# Tuning a nanobody against a Ryr domain protein

The starting design is a 116-residue nanobody that sits against the helices of its target, a ryanodine receptor Ryr domain-containing protein from Caudoviricetes sp. All structures and outcomes here are computed, and none is measured.

Target sequence: MAEIGGPVVNLSDDEIRLELLKLAHISLHEEYNFNREQQTWIWDAKVRNCLSNNTPVPEHPGYVSHPTDKDTVKRAKLFSEFIFGGK

Starting nanobody, numbered sequentially: QVQLQESGGGLVQAGGSLRLSCVASGRDLSGFLIVWFRQAPGKERKFVAAILGSNTLYAESVKGRFTISRDNAKNTVHLQMNSLKPEDTAVYYCHSLDPYTEEEYWGKGTQVTVSS

Computed backbone of the complex, before any changes:
Amino acid sequence: MAEIGGPVVNLSDDEIRLELLKLAHISLHEEYNFNREQQTWIWDAKVRNCLSNNTPVPEHPGYVSHPTDKDTVKRAKLFSEFIFGGK
Amino acid sequence: QVQLQESGGGLVQAGGSLRLSCVASGRDLSGFLIVWFRQAPGKERKFVAAILGSNTLYAESVKGRFTISRDNAKNTVHLQMNSLKPEDTAVYYCHSLDPYTEEEYWGKGTQVTVSS
């Protein structure tokens, strides 16, 4: 057998691209978690202030949306262009 | 205004070690993608290593020899370079990307020269 073992695979490039999907996922979820915590903190403070001043609590403005798979792919492309860009 | 400053370059013999630092001012880089690139004279800039949070990524040519790390208290990213080879001779650049704004920030580079 002239070819012992599996096919030659350029694992460095493919490995990097897979890792960029993981990084994009982490980046988006850290962003989401931070924004979610800030929204909760701001809202809790507003409610306490309204109750303290005996004023009506306003309608909640809503929370940021959870990241989607499309968001992950878009950010992974951004990271890929940053690392491999200029090509 | 974000400014990046690399330091720690110099002349070292093959097999030696250097520790590069990239210090940021103007903004906290904890959510940014930080990348070390290198460029040898007359050659294209090449990816060396990246860090986002605690996650790291390395070019195959430096894996096992170089370690990227961060010190969030000092807003600093380090590149520990061990078992240096003459092929590692280059200007090393620290670049950062804010994934939210898509803004990029570049350092001015630090020279690393590895003699045989």

Nanobody L33, V35, H95, L97 and E104 gather around target F82, and framework F37 and F47 meet target I83. In CDR2, L52 and N55 cover target L23, while L57 lies against target I16 and E19. In CDR3, P99 and Y100 reach target R75 and E31, respectively.

Each design mutates the parent, meaning the best nanobody so far. Only improvements are carried forward.

## Design 1

Problem: S96 grazes target F82, while P99 rests on target R75 and F79 and hydrogen-bonds to that arginine through its backbone. What affinity change is expected from S96Y with P99M?

Solution: A predicted decrease. Both positions keep their neighbours, but the hydrogen bond disappears and the nanobody shifts. Proline may help shape the loop, though either mutation could be responsible.

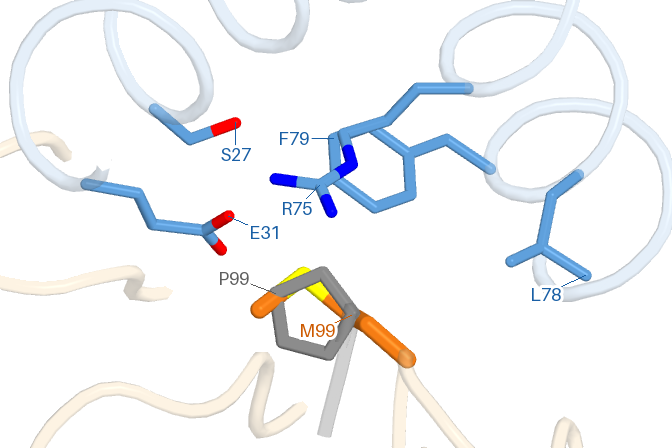
P99M near target R75 and F79, with the old side chain gray, the new one orange and target residues blue. Here and below, any dashes link polar atoms that lie close in one sampled model; the text follows the consensus of the predictions, so the two can differ.

## Design 2

Problem: S96 brushes target F82, and L97 lies against target L78, F79 and F82. True or false: S96P with L97F is predicted to favor binding.

Solution: False; modelled binding suffers, and the nanobody has no reliable placement. Proline may distort the backbone, or phenylalanine may crowd the space that leucine fits.

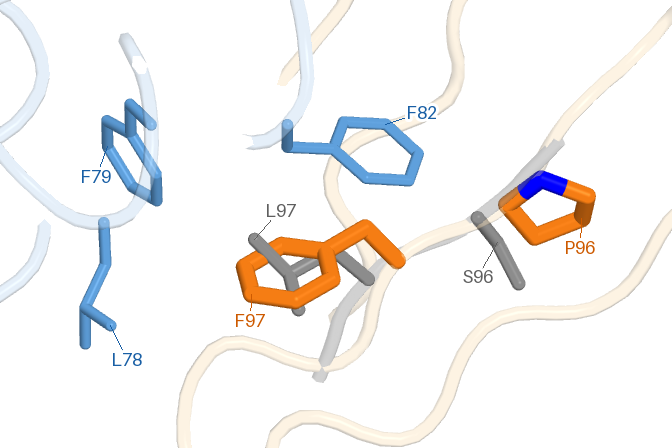
S96P and L97F beside target L78, F79 and F82.

## Design 3

Problem: I34, in CDR1, makes no consistent contact with the target. Is I34T bad news for predicted binding?

Solution: No, the prediction is good news, and I34T joins the parent. The smaller, polar threonine makes no consistent contact either, so the contacts leave this gain unexplained.

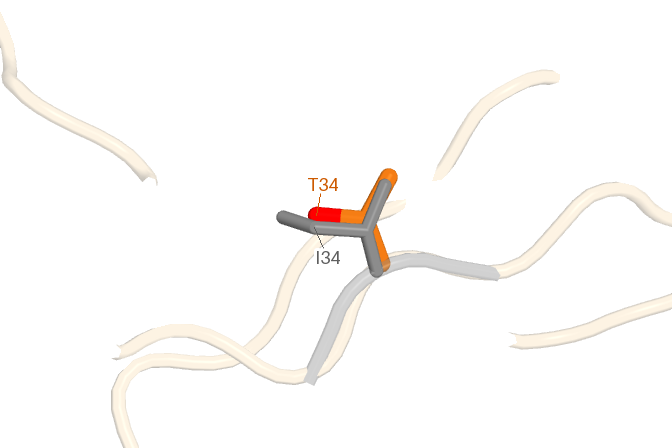
I34T, with no target residue close enough to draw.

## Design 4

Problem: Y100, in CDR3, leans on target E31. How is Y100I expected to change affinity?

Solution: Hardly at all in the prediction, so the parent stays. Isoleucine also leans on target E31, suggesting that this parent can do without the ring and its hydroxyl.

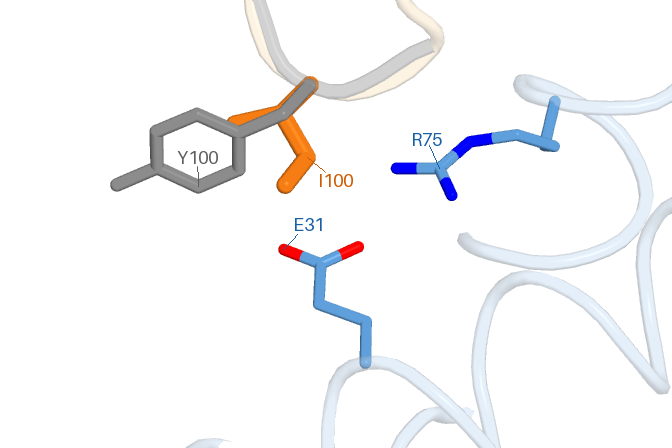
Y100I beside target E31 and R75.

## Design 5

Problem: E102, in CDR3, sits against target L78. True or false: E102Y would favor modelled binding.

Solution: False; it is predicted to weaken binding. Tyrosine still meets target L78, and although a ring seems a reasonable partner for leucine, the contacts do not explain the loss.

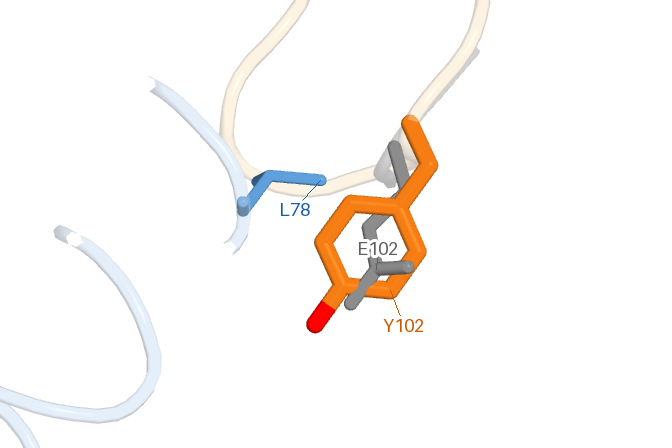
E102Y beside target L78.

## Design 6

Problem: In this parent, L57 of CDR2 touches target E19 and L20. Does L57K spell trouble for predicted binding?

Solution: Yes, computed binding falls sharply, and no dependable complex emerges. Lysine might seem suited to the glutamate, but leucine probably supplies nonpolar packing that a charged group cannot replace.

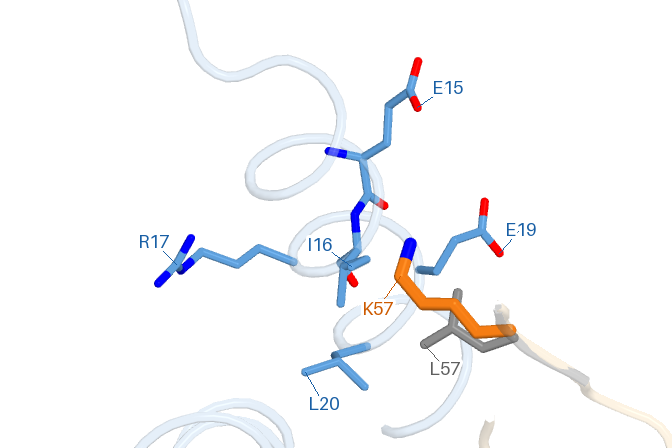
L57K laid onto the parent's pose, near target E15, E19 and L20.

## Design 7

Problem: P99 contacts target R75 and F79, with a backbone hydrogen bond to the arginine, and Y100 meets target E31. What should P99V with Y100F do to computed affinity?

Solution: It is predicted to drop. Valine keeps the packing without the hydrogen bond, and phenylalanine only skims target E31. A looser CDR3 is plausible, but the two effects cannot be separated.

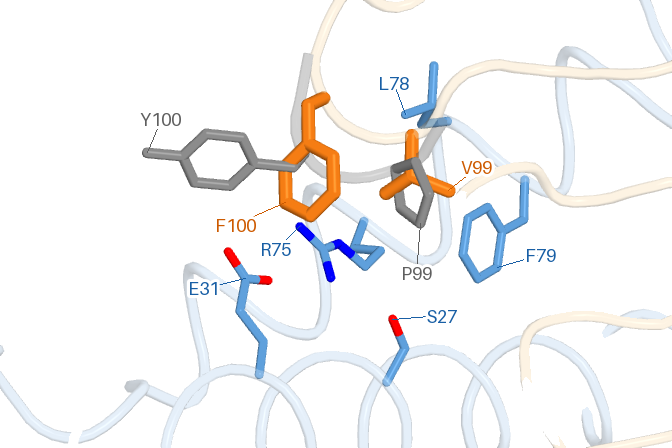
P99V and Y100F near target E31, R75 and F79.

## Design 8

Problem: L57 rests against target E19 and L20. True or false: L57Q is expected to improve on the parent.

Solution: False; predicted binding is far weaker, with no convincing placement. Glutamine is neutral, so charge alone cannot account for the losses at this position. The site probably needs a hydrophobic side chain.

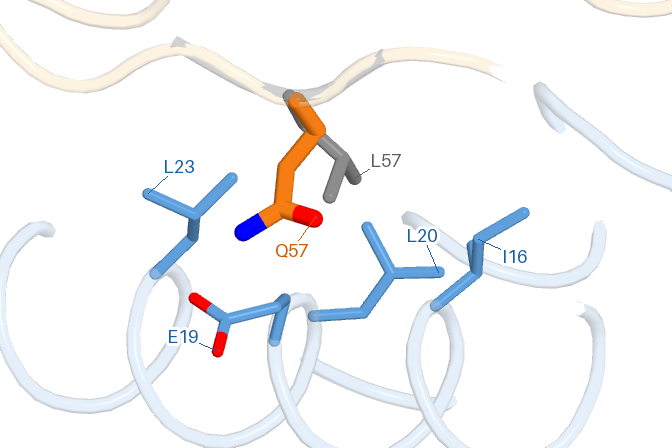
L57Q laid onto the parent's pose, near target I16, E19, L20 and L23.

## Design 9

Problem: L33 and L97 share target F79 and F82, L57 meets target E19 and L20, and Y100 touches target E31. Are L33F, L57R, L97F and Y100I together bad news?

Solution: Yes, very bad for modelled binding, and the complex becomes uncertain. Arginine is a likely cause, given the other polar replacements of L57, but no mutation is isolated here.

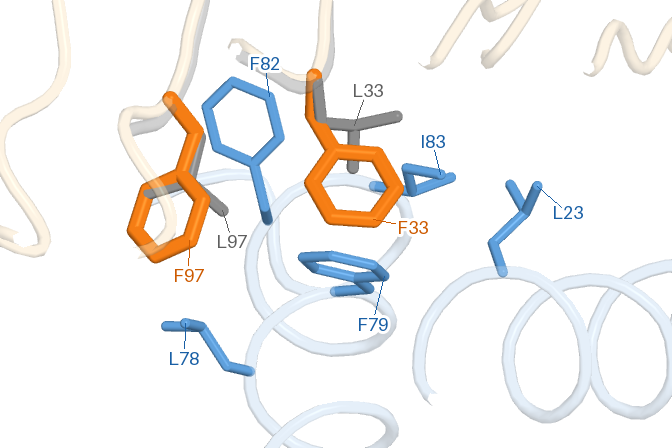
L33F and L97F laid onto the parent's pose, near target L78, F79 and F82.

## Design 10

Problem: Y58 of CDR2 grazes target I16. In CDR3, Y100 meets target E31, while S96 brushes target F82 and E104 presses on it. What is expected from Y58F, S96F, Y100W and E104Y together?

Solution: A large decrease in predicted affinity, with no trustworthy arrangement of the partners. Three bulkier side chains may be more than CDR3 can accommodate.

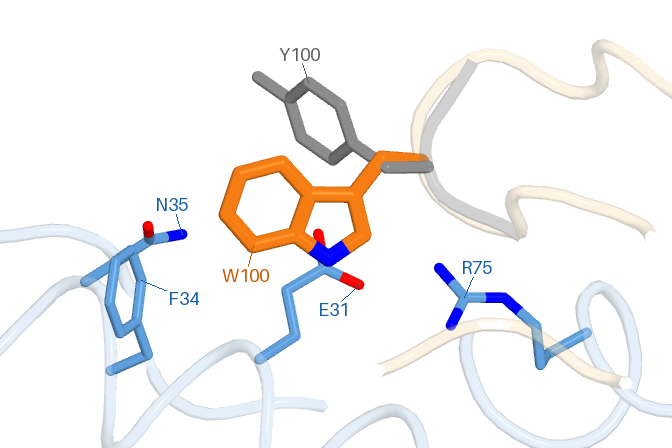
Y100W near target E31, F34, N35 and R75.

## Design 11

Problem: L33, in CDR1, contacts target F79 and F82, and S96 just reaches the latter. True or false: L33A with S96G would favor computed binding.

Solution: False; it is predicted to weaken greatly, and the nanobody's position is unresolved. Alanine probably leaves the target's rings poorly covered, while glycine may make CDR3 too flexible.

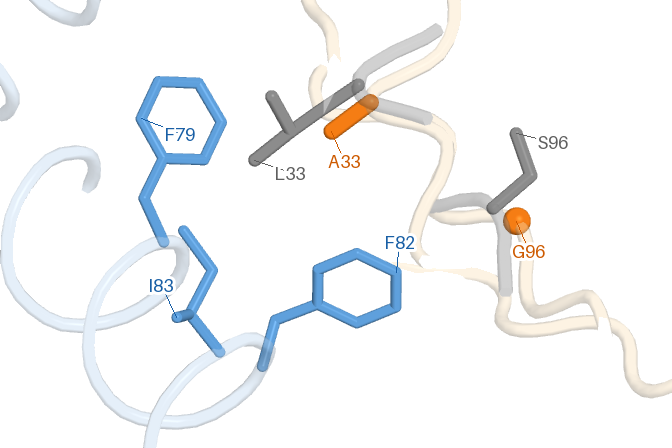
L33A and S96G near target F79, F82 and I83.

## Design 12

Problem: L33, L97, E102 and E104 between them cover target L78, F79 and F82. Would L33I, L97V, E102L and E104Y together hurt predicted binding?

Solution: Yes, severely, and no reliable interface is modelled. Isoleucine and valine branch nearer the backbone than leucine and may fit the rings poorly. Hydrophobic character alone seems insufficient for this patch.

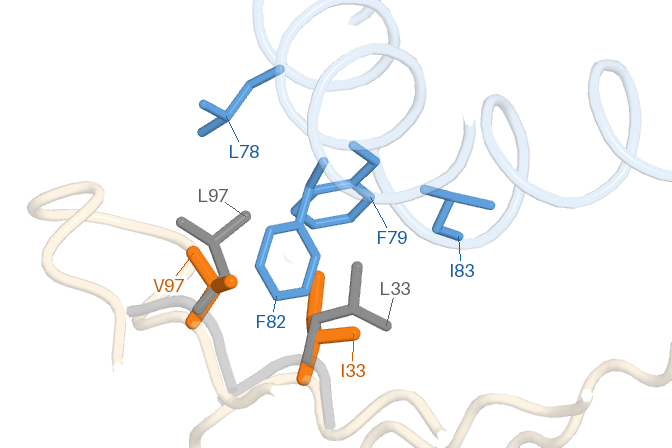
L97V and L33I laid onto the parent's pose, near target L78, F79 and F82.

## Design 13

Problem: L57 touches target E19 and L20, H95 and E104 flank target F82, and E102 meets target L78. What affinity change is expected from L57V, H95A, E102Y and E104Q?

Solution: A predicted increase, and all four enter the parent. V57 retains target E19, Y102 stays on target L78, and A95 and Q104 still meet target F82. Framework W106 now reaches that ring, although nanobody L33 loses it and nanobody P99 loses its hydrogen bond.

The small alanine may let the tryptophan approach, while valine keeps position 57 nonpolar. No single mutation can take the credit. E102Y is unfavorable alone, so its companions either outweigh or alter its effect.

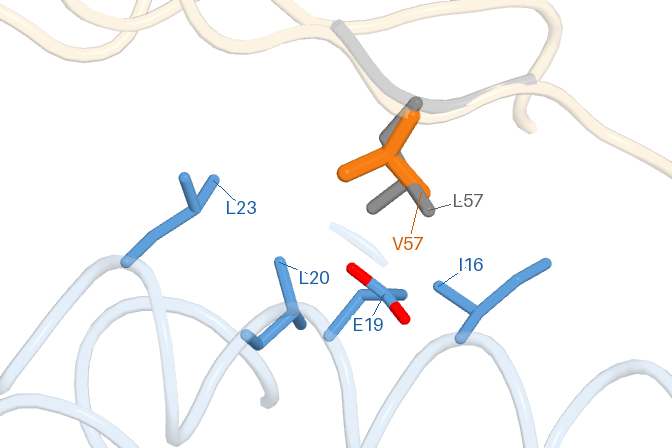
L57V near target I16, E19, L20 and L23.

## Design 14

Problem: In CDR1, G31 has no lasting target contact, and L33 now touches only target F79. True or false: G31R with L33F is predicted to favor binding.

Solution: True, and both are carried forward. F33 spans target L20, L23, F79, F82 and I83, and nanobody V57 gains target L23. R31 finds no regular partner, so filling the hydrophobic patch is the likelier explanation, though it is not tested alone. L33F also appears in design 9, where its companions or the different parent may mask a benefit.

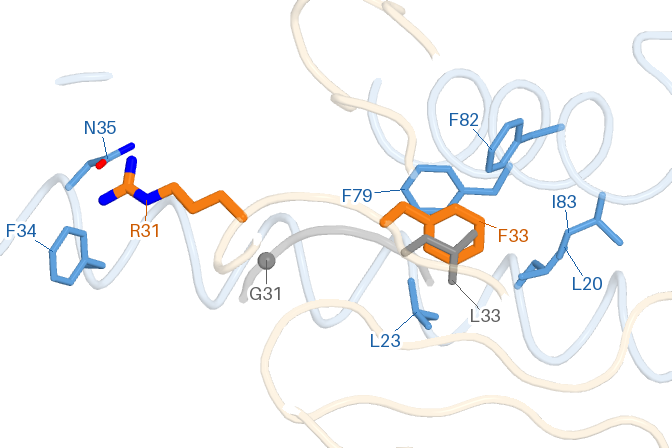
L33F and G31R with target residues including L20, L23, F79, F82 and I83.

## Design 15

Problem: Nanobody R31 has no regular partner, and V35 meets target F82 and I83. N55 touches target L23 and hydrogen-bonds to target E30, while Y100 hydrogen-bonds to target E31 and R75. Are R31N, V35S, N55Y and Y100T bad news together?

Solution: Yes, predicted binding declines. N31 stays unengaged, S35 loses target I83, Y55 lies on target L23 and I26, and T100 only brushes its neighbours. Nanobody F37 gains target F82, but nanobody L52, V57 and W106 lose packing. The hydrogen bonds from positions 55 and 100 vanish, which plausibly contributes.

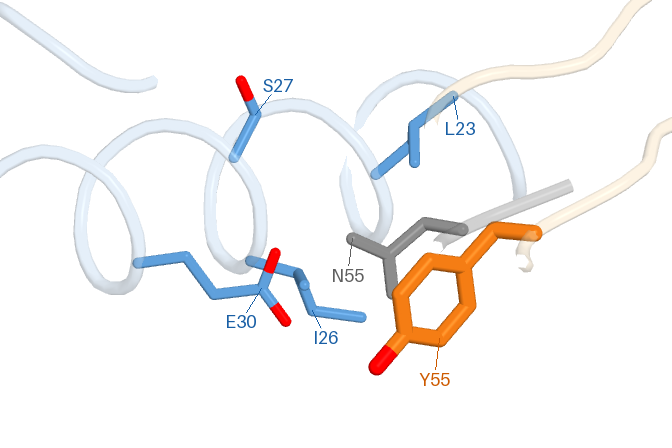
N55Y near target L23, I26, S27 and E30.

## Design 16

Problem: D28, in CDR1, has no persistent contact with the target. What is the expected affinity change for D28N?

Solution: None to speak of is predicted, and the parent stays. Asparagine is equally unengaged, so the charge here probably matters little.

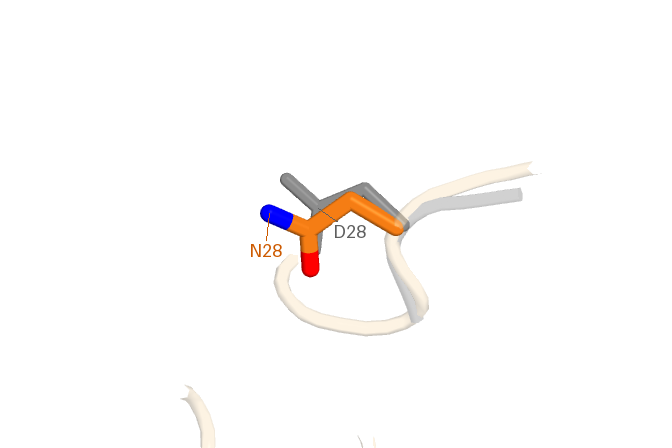
D28N, with no target residue near enough to show.

## Design 17

Problem: T101 lies in CDR3 without a consistent target partner. True or false: T101S would favor modelled binding.

Solution: False; predicted binding is about the same, so threonine remains. Serine also lacks a partner, and the lost methyl group appears unimportant to the interface.

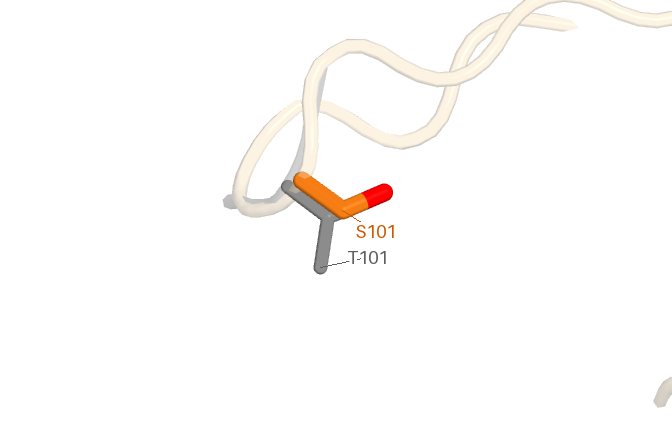
T101S, with no target residue within drawing range.

## Design 18

Problem: In CDR2, L52 contacts target L23, S27 and F79, and V57 contacts target E19 and L23. Is L52F with V57R bad news?

Solution: Yes, computed binding is much poorer, and the nanobody cannot be placed with confidence. Arginine fits the pattern of polar residues faring badly at position 57, though the larger ring at 52 may also crowd the helices.

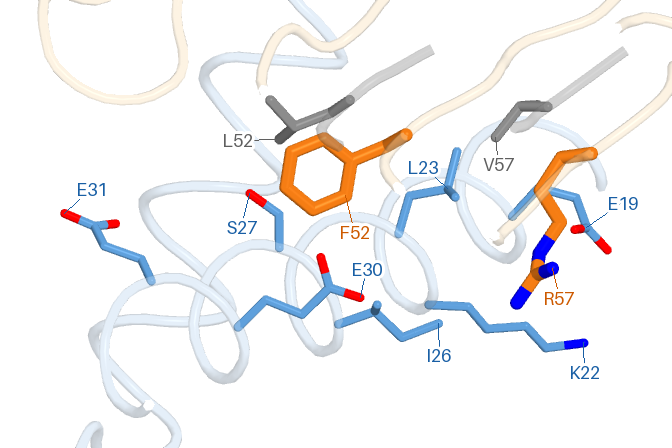
L52F and V57R near target E19, K22, L23 and S27.

## Design 19

Problem: V35, in CDR1, nestles against target F82 and I83. How is V35Y expected to change affinity?

Solution: Predicted affinity falls steeply. Tyrosine keeps both contacts and adds a hydrogen bond to the backbone of target F82. However, nanobody F37 loses its packing against target I83, as does nanobody Y100 against target E31. The bulky ring probably wedges the surfaces apart, costing more than the new bond returns.

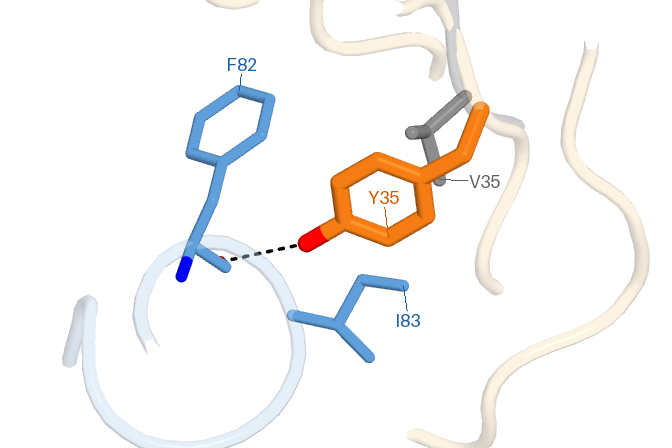
V35Y beside target F82 and I83.

## What this target wants

The best overall is design 14, predicted to bind far better than the start. It carries G31R, L33F, I34T, L57V, H95A, E102Y and E104Q, and its interface is modelled with confidence.

Final sequence: QVQLQESGGGLVQAGGSLRLSCVASGRDLSRFFTVWFRQAPGKERKFVAAILGSNTVYAESVKGRFTISRDNAKNTVHLQMNSLKPEDTAVYYCASLDPYTYEQYWGKGTQVTVSS

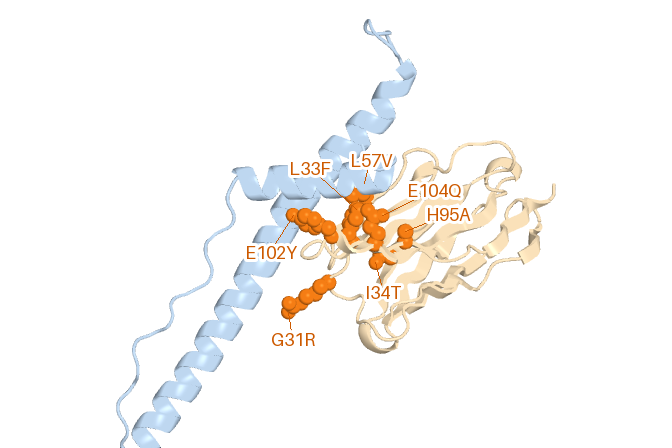
The final complex, with the target pale blue, the nanobody pale orange and side chains that differ from the start as orange spheres.

The predictions favor a closely fitted hydrophobic surface over target L20, L23, L78, F79, F82 and I83. On the nanobody, aromatic F33 occupies the centre, supported by L52, L97, compact V35 and A95, and the framework rings F37, F47 and W106. Position 57 does best with a nonpolar residue, leucine or valine. Threonine is favored at 34 for reasons the contacts do not reveal.

At the rim, the favored design keeps P99 and offers hydrogen bonds from N55 to target E30, from Y100 to target E31 and R75, and from Y102 to target K74. That last tyrosine appears in an improvement only alongside other mutations.

The predictions argue most clearly against polar or charged residues at nanobody position 57 and a bulky ring at 35. Less certainly, since these mutations come in combinations, they discourage shrinking position 33 or replacing S96, L97 or P99.